# Mutating a minibinder against an Spx/MgsR family regulator

The target is an Spx/MgsR family RNA polymerase-binding regulatory protein.

Target sequence: MSITLYGIHNCDTCRKARRWLDEQGINHGWHDLRKDGLDDAMVNRWLDEIGSDKLINRRGPSWRKLTDKDKDRANEGDAAVFVANPTIIKRPVLNQNGTLRVGFQADDWTTLFKR

Starting binder: SRKLERAERYLSIAVRIAESGAYDPERLVDYVERGLRSAGVSPELSAKLREYFAEAVSQGEPEALPEEALELVAAE

The two are predicted to dock like this:
Amino acid sequence: MSITLYGIHNCDTCRKARRWLDEQGINHGWHDLRKDGLDDAMVNRWLDEIGSDKLINRRGPSWRKLTDKDKDRANEGDAAVFVANPTIIKRPVLNQNGTLRVGFQADDWTTLFKR
Amino acid sequence: SRKLERAERYLSIAVRIAESGAYDPERLVDYVERGLRSAGVSPELSAKLREYFAEAVSQGEPEALPEEALELVAAE
Repeated sequence: MSITLYGIHNCDTCRKARRWLDEQGINHGWHDLRKDGLDDAMVNRWLDEIGSDKLINRRGPSWRKLTDKDKDRANEGDAAVFVANPTIIKRPVLNQNGTLRVGFQADDWTTLFKR
Repeated sequence: SRKLERAERYLSIAVRIAESGAYDPERLVDYVERGLRSAGVSPELSAKLREYFAEAVSQGEPEALPEEALELVAAE
């Protein structure tokens, strides 16, 4: 079983998700979007599988500061906007054996990871 | 201005604490609001900036807030 989380190390939902996995004894890989890199190929795969509506994080300073043009580009799935602004990606992105999901909810993950 | 300089100092300290990861979130945002008020920022703006800071911290972007906050303090 291959589990990787993508996110930002000091983001609340990422901290909660990693703590939850650790408490469950579930090993996982970690990829920090700012420190470990982000490119068009990664973002395009996520846009294709998840969709821009679900992938966009509209909370926080980075989304608030985008121009209307750049917000439109993100909504239309232009990967370059996400690569330039990693914090507008909803976190964490969970890759479990090739299946992608976004966000953390303990109740949902309890169902997802039960034996 | 002195108000602006003091506000910037409180915000800078709070950002460093948030980046460390070793903090009580409620105490940190309370520190920001109380610091801004002591610097002479109005109670209304101080509470608003507390909320903005809390959001920035939760999103992992504490470093992004001070510029926006200081613009609002300067406009007051």

All structures and binding outcomes here are computed predictions, with no assay behind them.

## A56R

Binder A56, in helix 3, packs against target P61. Predicted affinity after A56R is sharply reduced, so the starting design stays as the template. No reliable bound arrangement emerges. A long, positive side chain is probably a poor fit beside a proline flanked by target R59 and R64.

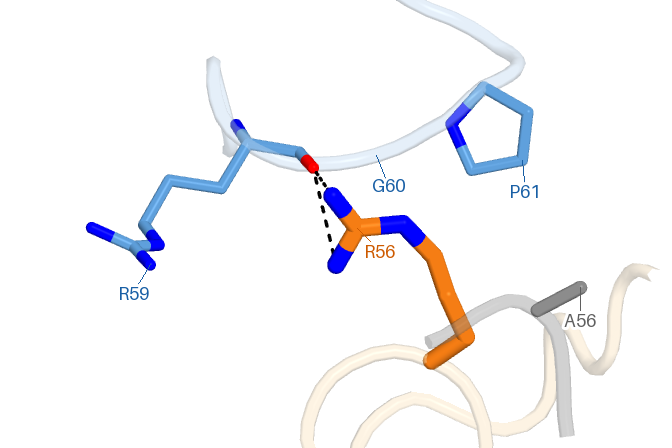
A56R near target R59, G60 and P61, with the old side chain gray, the new one orange and target residues blue. These views use one predicted model apiece and draw its polar contacts as dashes; a bond that most other predictions lack is treated as absent in the text.

## E61R, E63Q and E68Q

All three sit in binder helix 4. E61 packs against target P61 and T87 and hydrogen-bonds to S62 and T87, while E63 and E68 form salt bridges with target R34 and R64, respectively.

Honestly, this mutant looks like a big step backward in predicted binding. Its placement is uncertain. Stripping acidic groups from a face that meets arginines is a plausible cause, though no single mutation can be blamed.

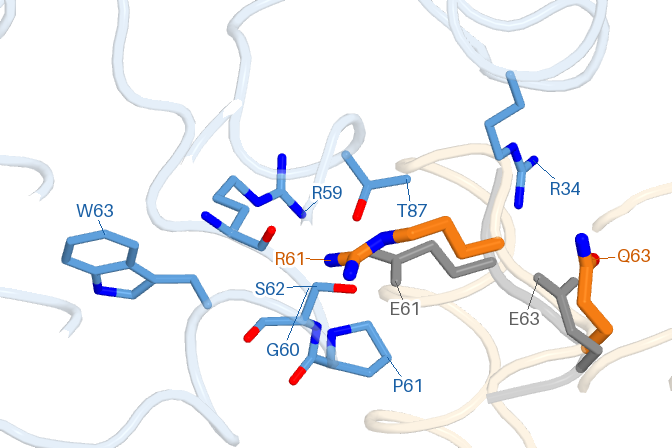
E61R and E63Q laid onto the earlier pose, near target R34, P61, S62 and T87.

## E55A, A56L and E63D

In binder helix 3, E55 touches target G60 and pairs with R64, and A56 meets target P61. In helix 4, E63 pairs with target R34.

Swapped into the template, these changes impair modelled binding. L56 still reaches target P61, but A55 and D63 hold no lasting contact. New contacts to target H9 and R15 appear as others to D12, R59 and R34 go. Losing both salt bridges may contribute.

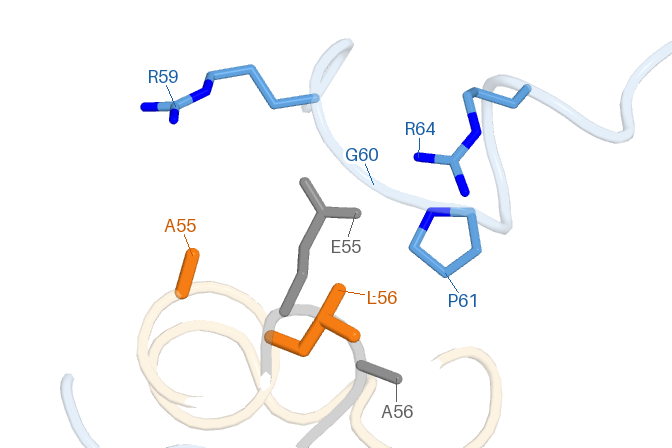
E55A and A56L beside target R59, G60, P61 and R64.

## E55L

This time only binder E55 changes, the helix 3 residue against target G60 and R64. The predicted effect on binding is neutral, and the template stays.

Leucine just grazes target R59, and binder Q59 loses a hydrogen bond to target R91. Meanwhile, binder A18, E19 and Y23 gain contacts with target N10, H9 and R15. Those may compensate, and the salt bridge at 55 appears dispensable here.

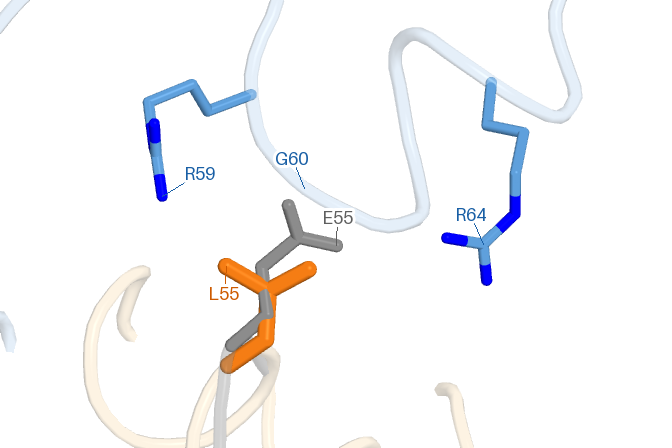
E55L near target R59, G60 and R64.

## E55Y, A64G and E68D

Binder E55 (helix 3) and E68 (helix 4) both pair with target R64. Binder A64, in helix 4, packs on target P61, and its backbone hydrogen-bonds to K65.

This variant is predicted to lose much of its affinity. It has no dependable docked structure. Tyrosine adds bulk, glycine can loosen a helix and aspartate shortens the acid's reach, so any of them could be responsible.

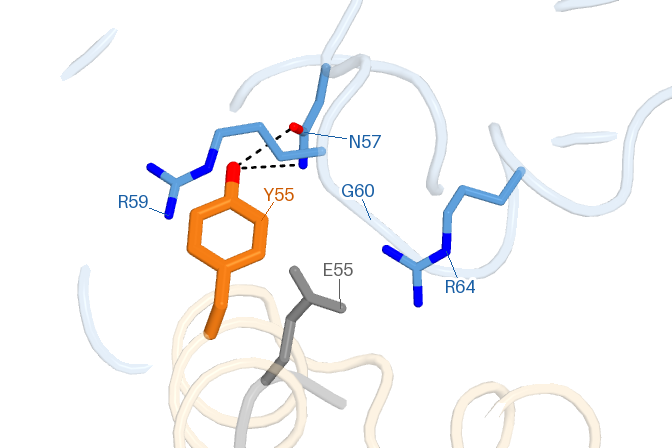
E55Y among target N57, R59, G60 and R64.

## E55D

Here binder E55, touching target G60 and R64 from helix 3, keeps its charge but loses a methylene. Predicted binding under E55D is improved, and this becomes the template.

D55 packs against target R59, forms a salt bridge with it and hydrogen-bonds to the G60 backbone. The shorter acid seems better matched to this loop, and binder E68 is still there to serve target R64.

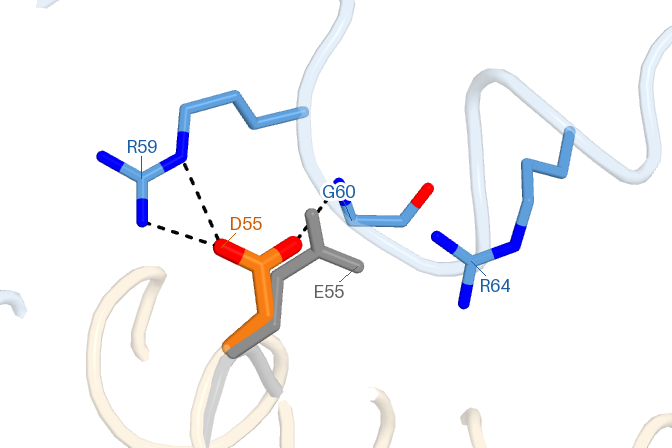
E55D with target R59, G60 and R64.

## A56L and E61M

In the starting pose, binder A56 (helix 3) and E61 (helix 4) both meet target P61, with E61 also hydrogen-bonding to S62 and T87. Computed affinity after this pair is greatly reduced.

The binder cannot be placed with confidence. L56 was compatible with docking in an earlier variant, so suspicion leans toward methionine, which cannot replace a carboxylate's hydrogen bonds. The pair isn't separated, though.

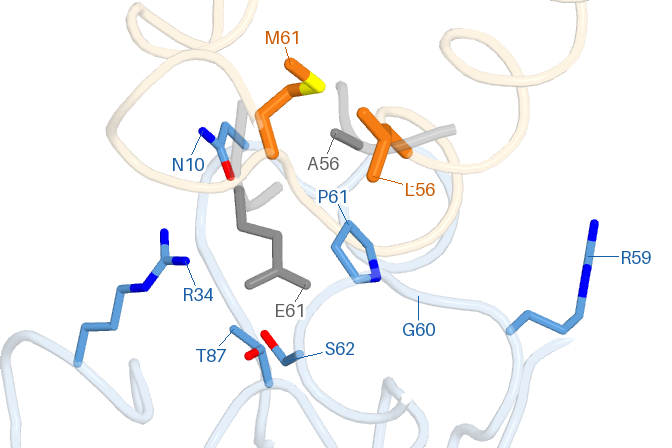
A56L and E61M near target R59, G60, P61, S62 and T87.

## Y52F, S58Q and P62H

In binder helix 3, Y52 packs against target R64, and S58 hydrogen-bonds to target D12, including backbone to backbone. Binder P62, in helix 4, only brushes target N10.

This mutant looks like an improvement in predicted binding, and all three mutations carry forward. The pose shifts: F52 stays against target R64, Q58 makes backbone hydrogen bonds with D12 and T13, and H62 packs against N10. Binder A18 and E19 gain contacts with target R15 and N10, while binder A56 leaves target P61 and binder Q59 leaves target N57 and R59. Closer engagement of target N10 to T13 may explain the gain, but the credit belongs to the set.

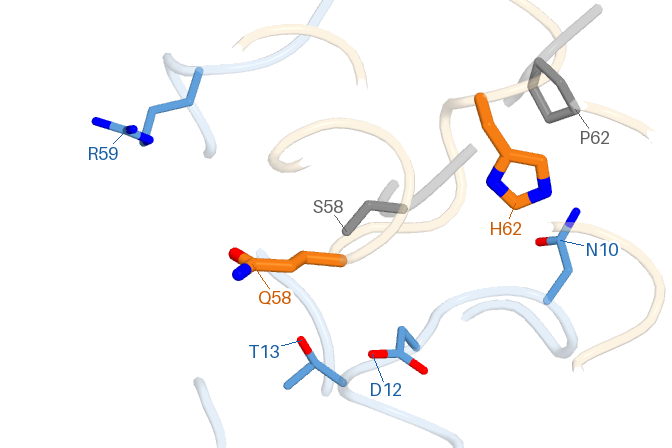
S58Q and P62H near target N10, D12 and T13.

## Y23Q, F52I and E61R

Binder Y23, in a loop, now hydrogen-bonds to target D12, and F52 in helix 3 lies against target R64. E61 in helix 4 contacts target G60, P61, S62 and T87.

Put into the template, these changes severely impair predicted binding, leaving no trustworthy complex. Charge reversal at 61 is again a suspect, but two aromatic contacts are disturbed along with it.

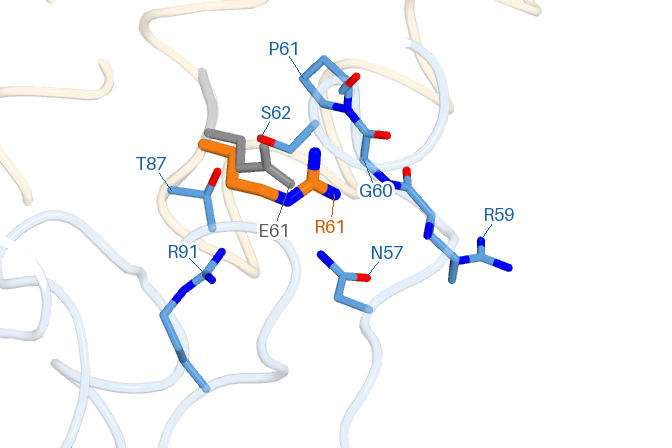
E61R laid onto the earlier pose, near target G60, P61, S62 and T87.

## V57I

Binder V57, in helix 3, packs against target D12 and shares a backbone hydrogen bond with it. The modelled effect on binding is neutral, so the template keeps valine.

I57 retains the hydrogen bond without the packing. A main-chain interaction probably cares little which of these similar, branched side chains is attached.

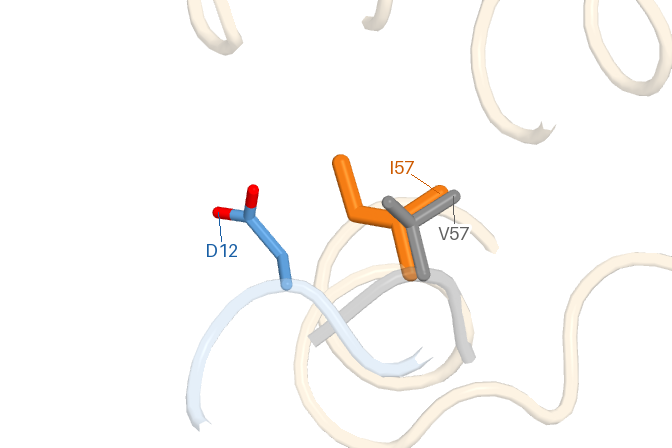
V57I beside target D12.

## V57I and P66E

The same helix 3 swap next to target D12 now comes with P66E, at a binder helix 4 position that has no steady contact. This variant is expected to gain affinity and becomes the template.

I57 keeps its backbone bond, and E66 makes no lasting contact either. Binder E61 stops packing on target T87, and binder E67 loses a salt bridge to target K65, so the contacts don't explain the gain. Since V57I alone is neutral, P66E or the combination is implicated. Replacing proline might steady the helix, or added negative charge might suit this basic surface.

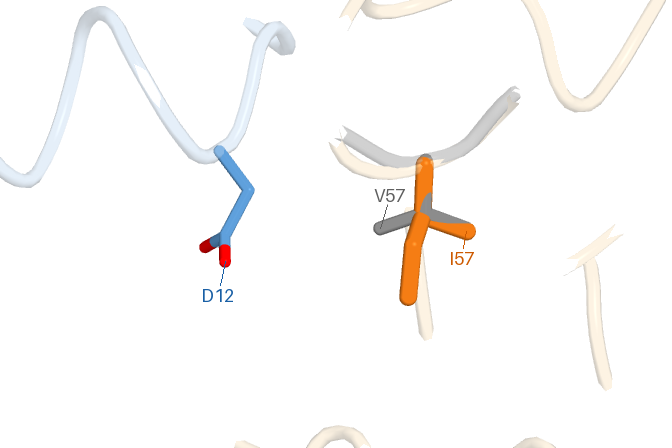
The V57I mutation of this pair, next to target D12.

## D55W, Q58N and E61T

In binder helix 3, D55 pairs with target R59, and Q58 bonds through its backbone to target D12 and T13. In helix 4, E61 holds target P61 and S62.

Predicted binding under these mutations is badly impaired. No convincing binding mode remains. Tryptophan puts a large ring where a short acid fits, and threonine may be too short to reach target S62, though the effects can't be untangled.

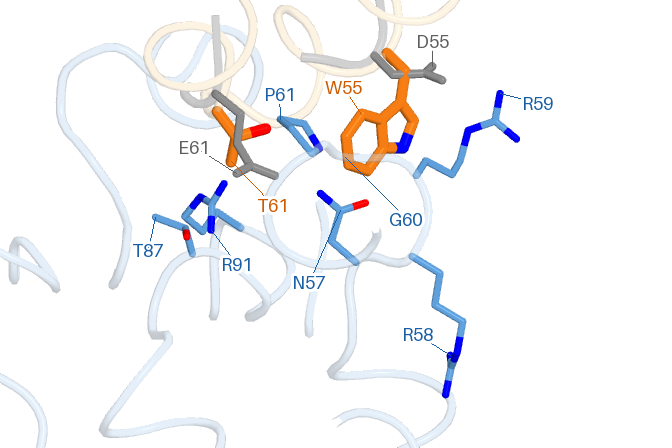
D55W and E61T laid onto the earlier pose, near target R59, G60, P61 and T87.

## E68K

Binder E68, in helix 4, packs against target R64 and forms a salt bridge with it. Predicted affinity after E68K is sharply reduced.

K68 finds no stable partner on the target. As a single mutation, this is good evidence that the position matters, most likely because attraction to the arginine turns into repulsion.

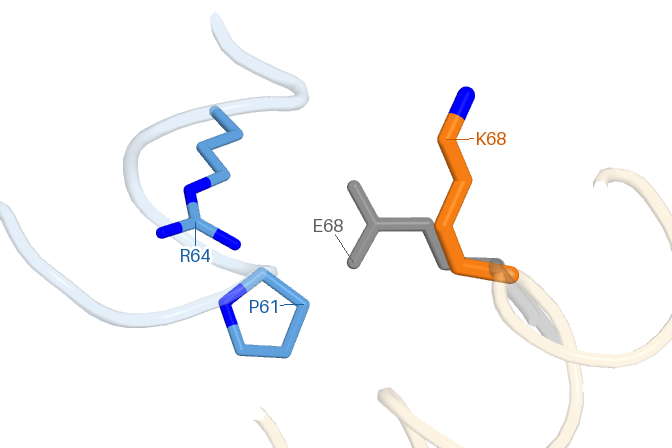
E68K near target P61 and R64.

## A64G and E68Y

These binder helix 4 residues contact target P61 (through A64) and R64 (through E68). Honestly, the modelled mutant looks like a major step backward.

Where it binds is unresolved. Glycine removes the methyl that meets the proline, and tyrosine removes the charge that meets the arginine. Either loss could matter.

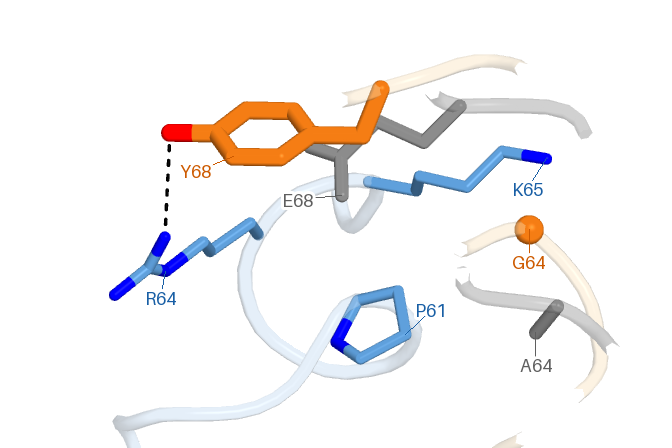
A64G and E68Y near target P61, R64 and K65.

## L65I

Binder L65, in helix 4, makes only glancing contact with target P61 and R64. In the template, L65I impairs predicted binding.

I65 does pack against target P61, and binder E67 regains its salt bridge to target K65. However, binder E19 loses its contacts with target H9 and N10. The beta-branched side chain may nudge the binder, trading a local gain for a distant loss.

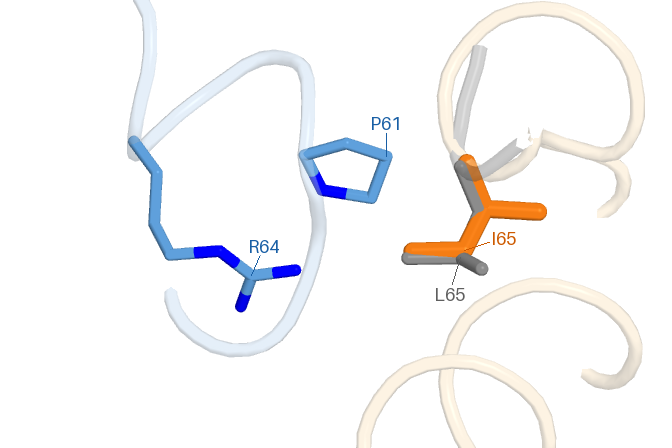
L65I beside target P61 and R64.

## E19D

Binder E19, in helix 1, hydrogen-bonds to target H9 and N10, packs on N10 and bonds through its backbone to R15. The predicted effect of E19D on binding is neutral, and the template is unchanged.

D19 keeps the hydrogen bonds to target N10 and R15 but loses H9 and the packing. That suggests the H9 contact is optional.

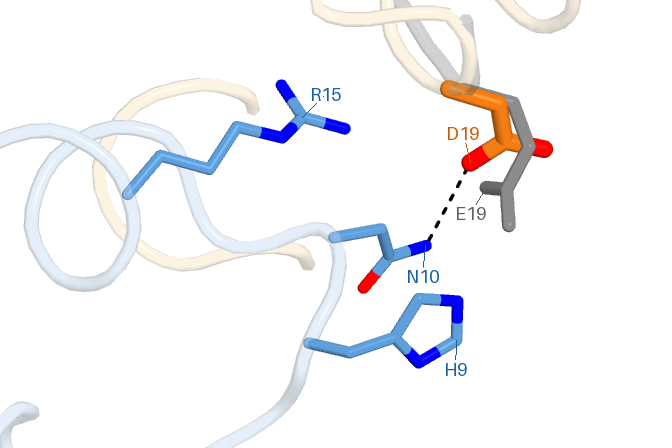
E19D with target H9, N10 and R15.

## S20D, Q59I and A64V

Binder S20 (helix 1) skims target R15, Q59 (helix 3) packs against and hydrogen-bonds to target R91, and A64 (helix 4) meets target P61. This variant is predicted to lose a great deal of affinity.

D20 still only skims target R15 and V64 stays on P61, while I59 packs against N57 instead of R91. Binder E61 and E67 gain contacts with target T87 and K65, but binder E19 loses target H9 and E68 stops packing on target R64. Losing the R91 interactions is a plausible cause, though it isn't isolated.

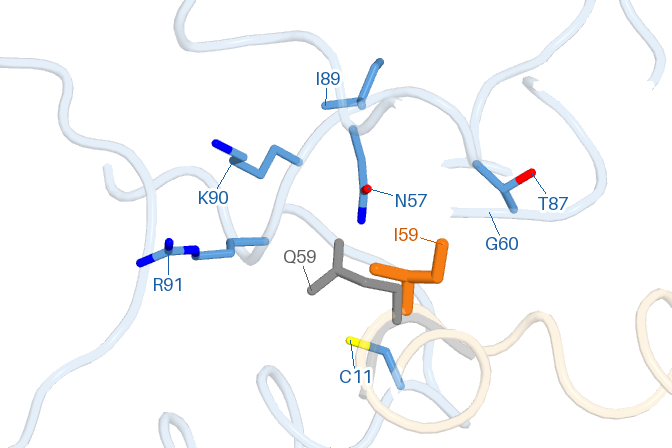
Q59I near target N57, I89, K90 and R91.

## What this target wants

The best design carries Y52F, E55D, V57I, S58Q, P62H and P66E. Its predicted binding is far better than the starting design's, and its modelled interface is confident.

Final binder: SRKLERAERYLSIAVRIAESGAYDPERLVDYVERGLRSAGVSPELSAKLREFFADAIQQGEHEALEEEALELVAAE

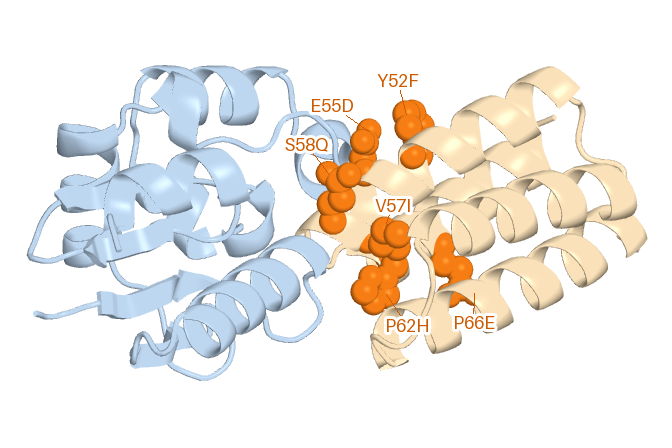
The final complex, with the target pale blue, the binder pale orange and side chains that differ from the start as orange spheres.

The predictions favor acids facing the target's arginines: a short aspartate at binder 55 for target R59, and glutamate at 68 for target R64. These have the clearest single-mutation support. They also favor keeping binder E61 against target P61 and S62, Q59 against target R91, small A64 against target P61 and an aromatic at 52 against target R64, although those positions only change in groups.

Across the interface, the favored design uses the backbone of binder 57 and 58 to hold target D12 and T13, with binder Y23 also bonding to D12. Binder H62 and an acid of either length at 19 meet target N10. Glutamate at 66 is favored alongside I57, despite making no steady contact.

The predictions argue against positive charge at binder 56 or 68, isoleucine at 65 and combinations that replace E61 or A64.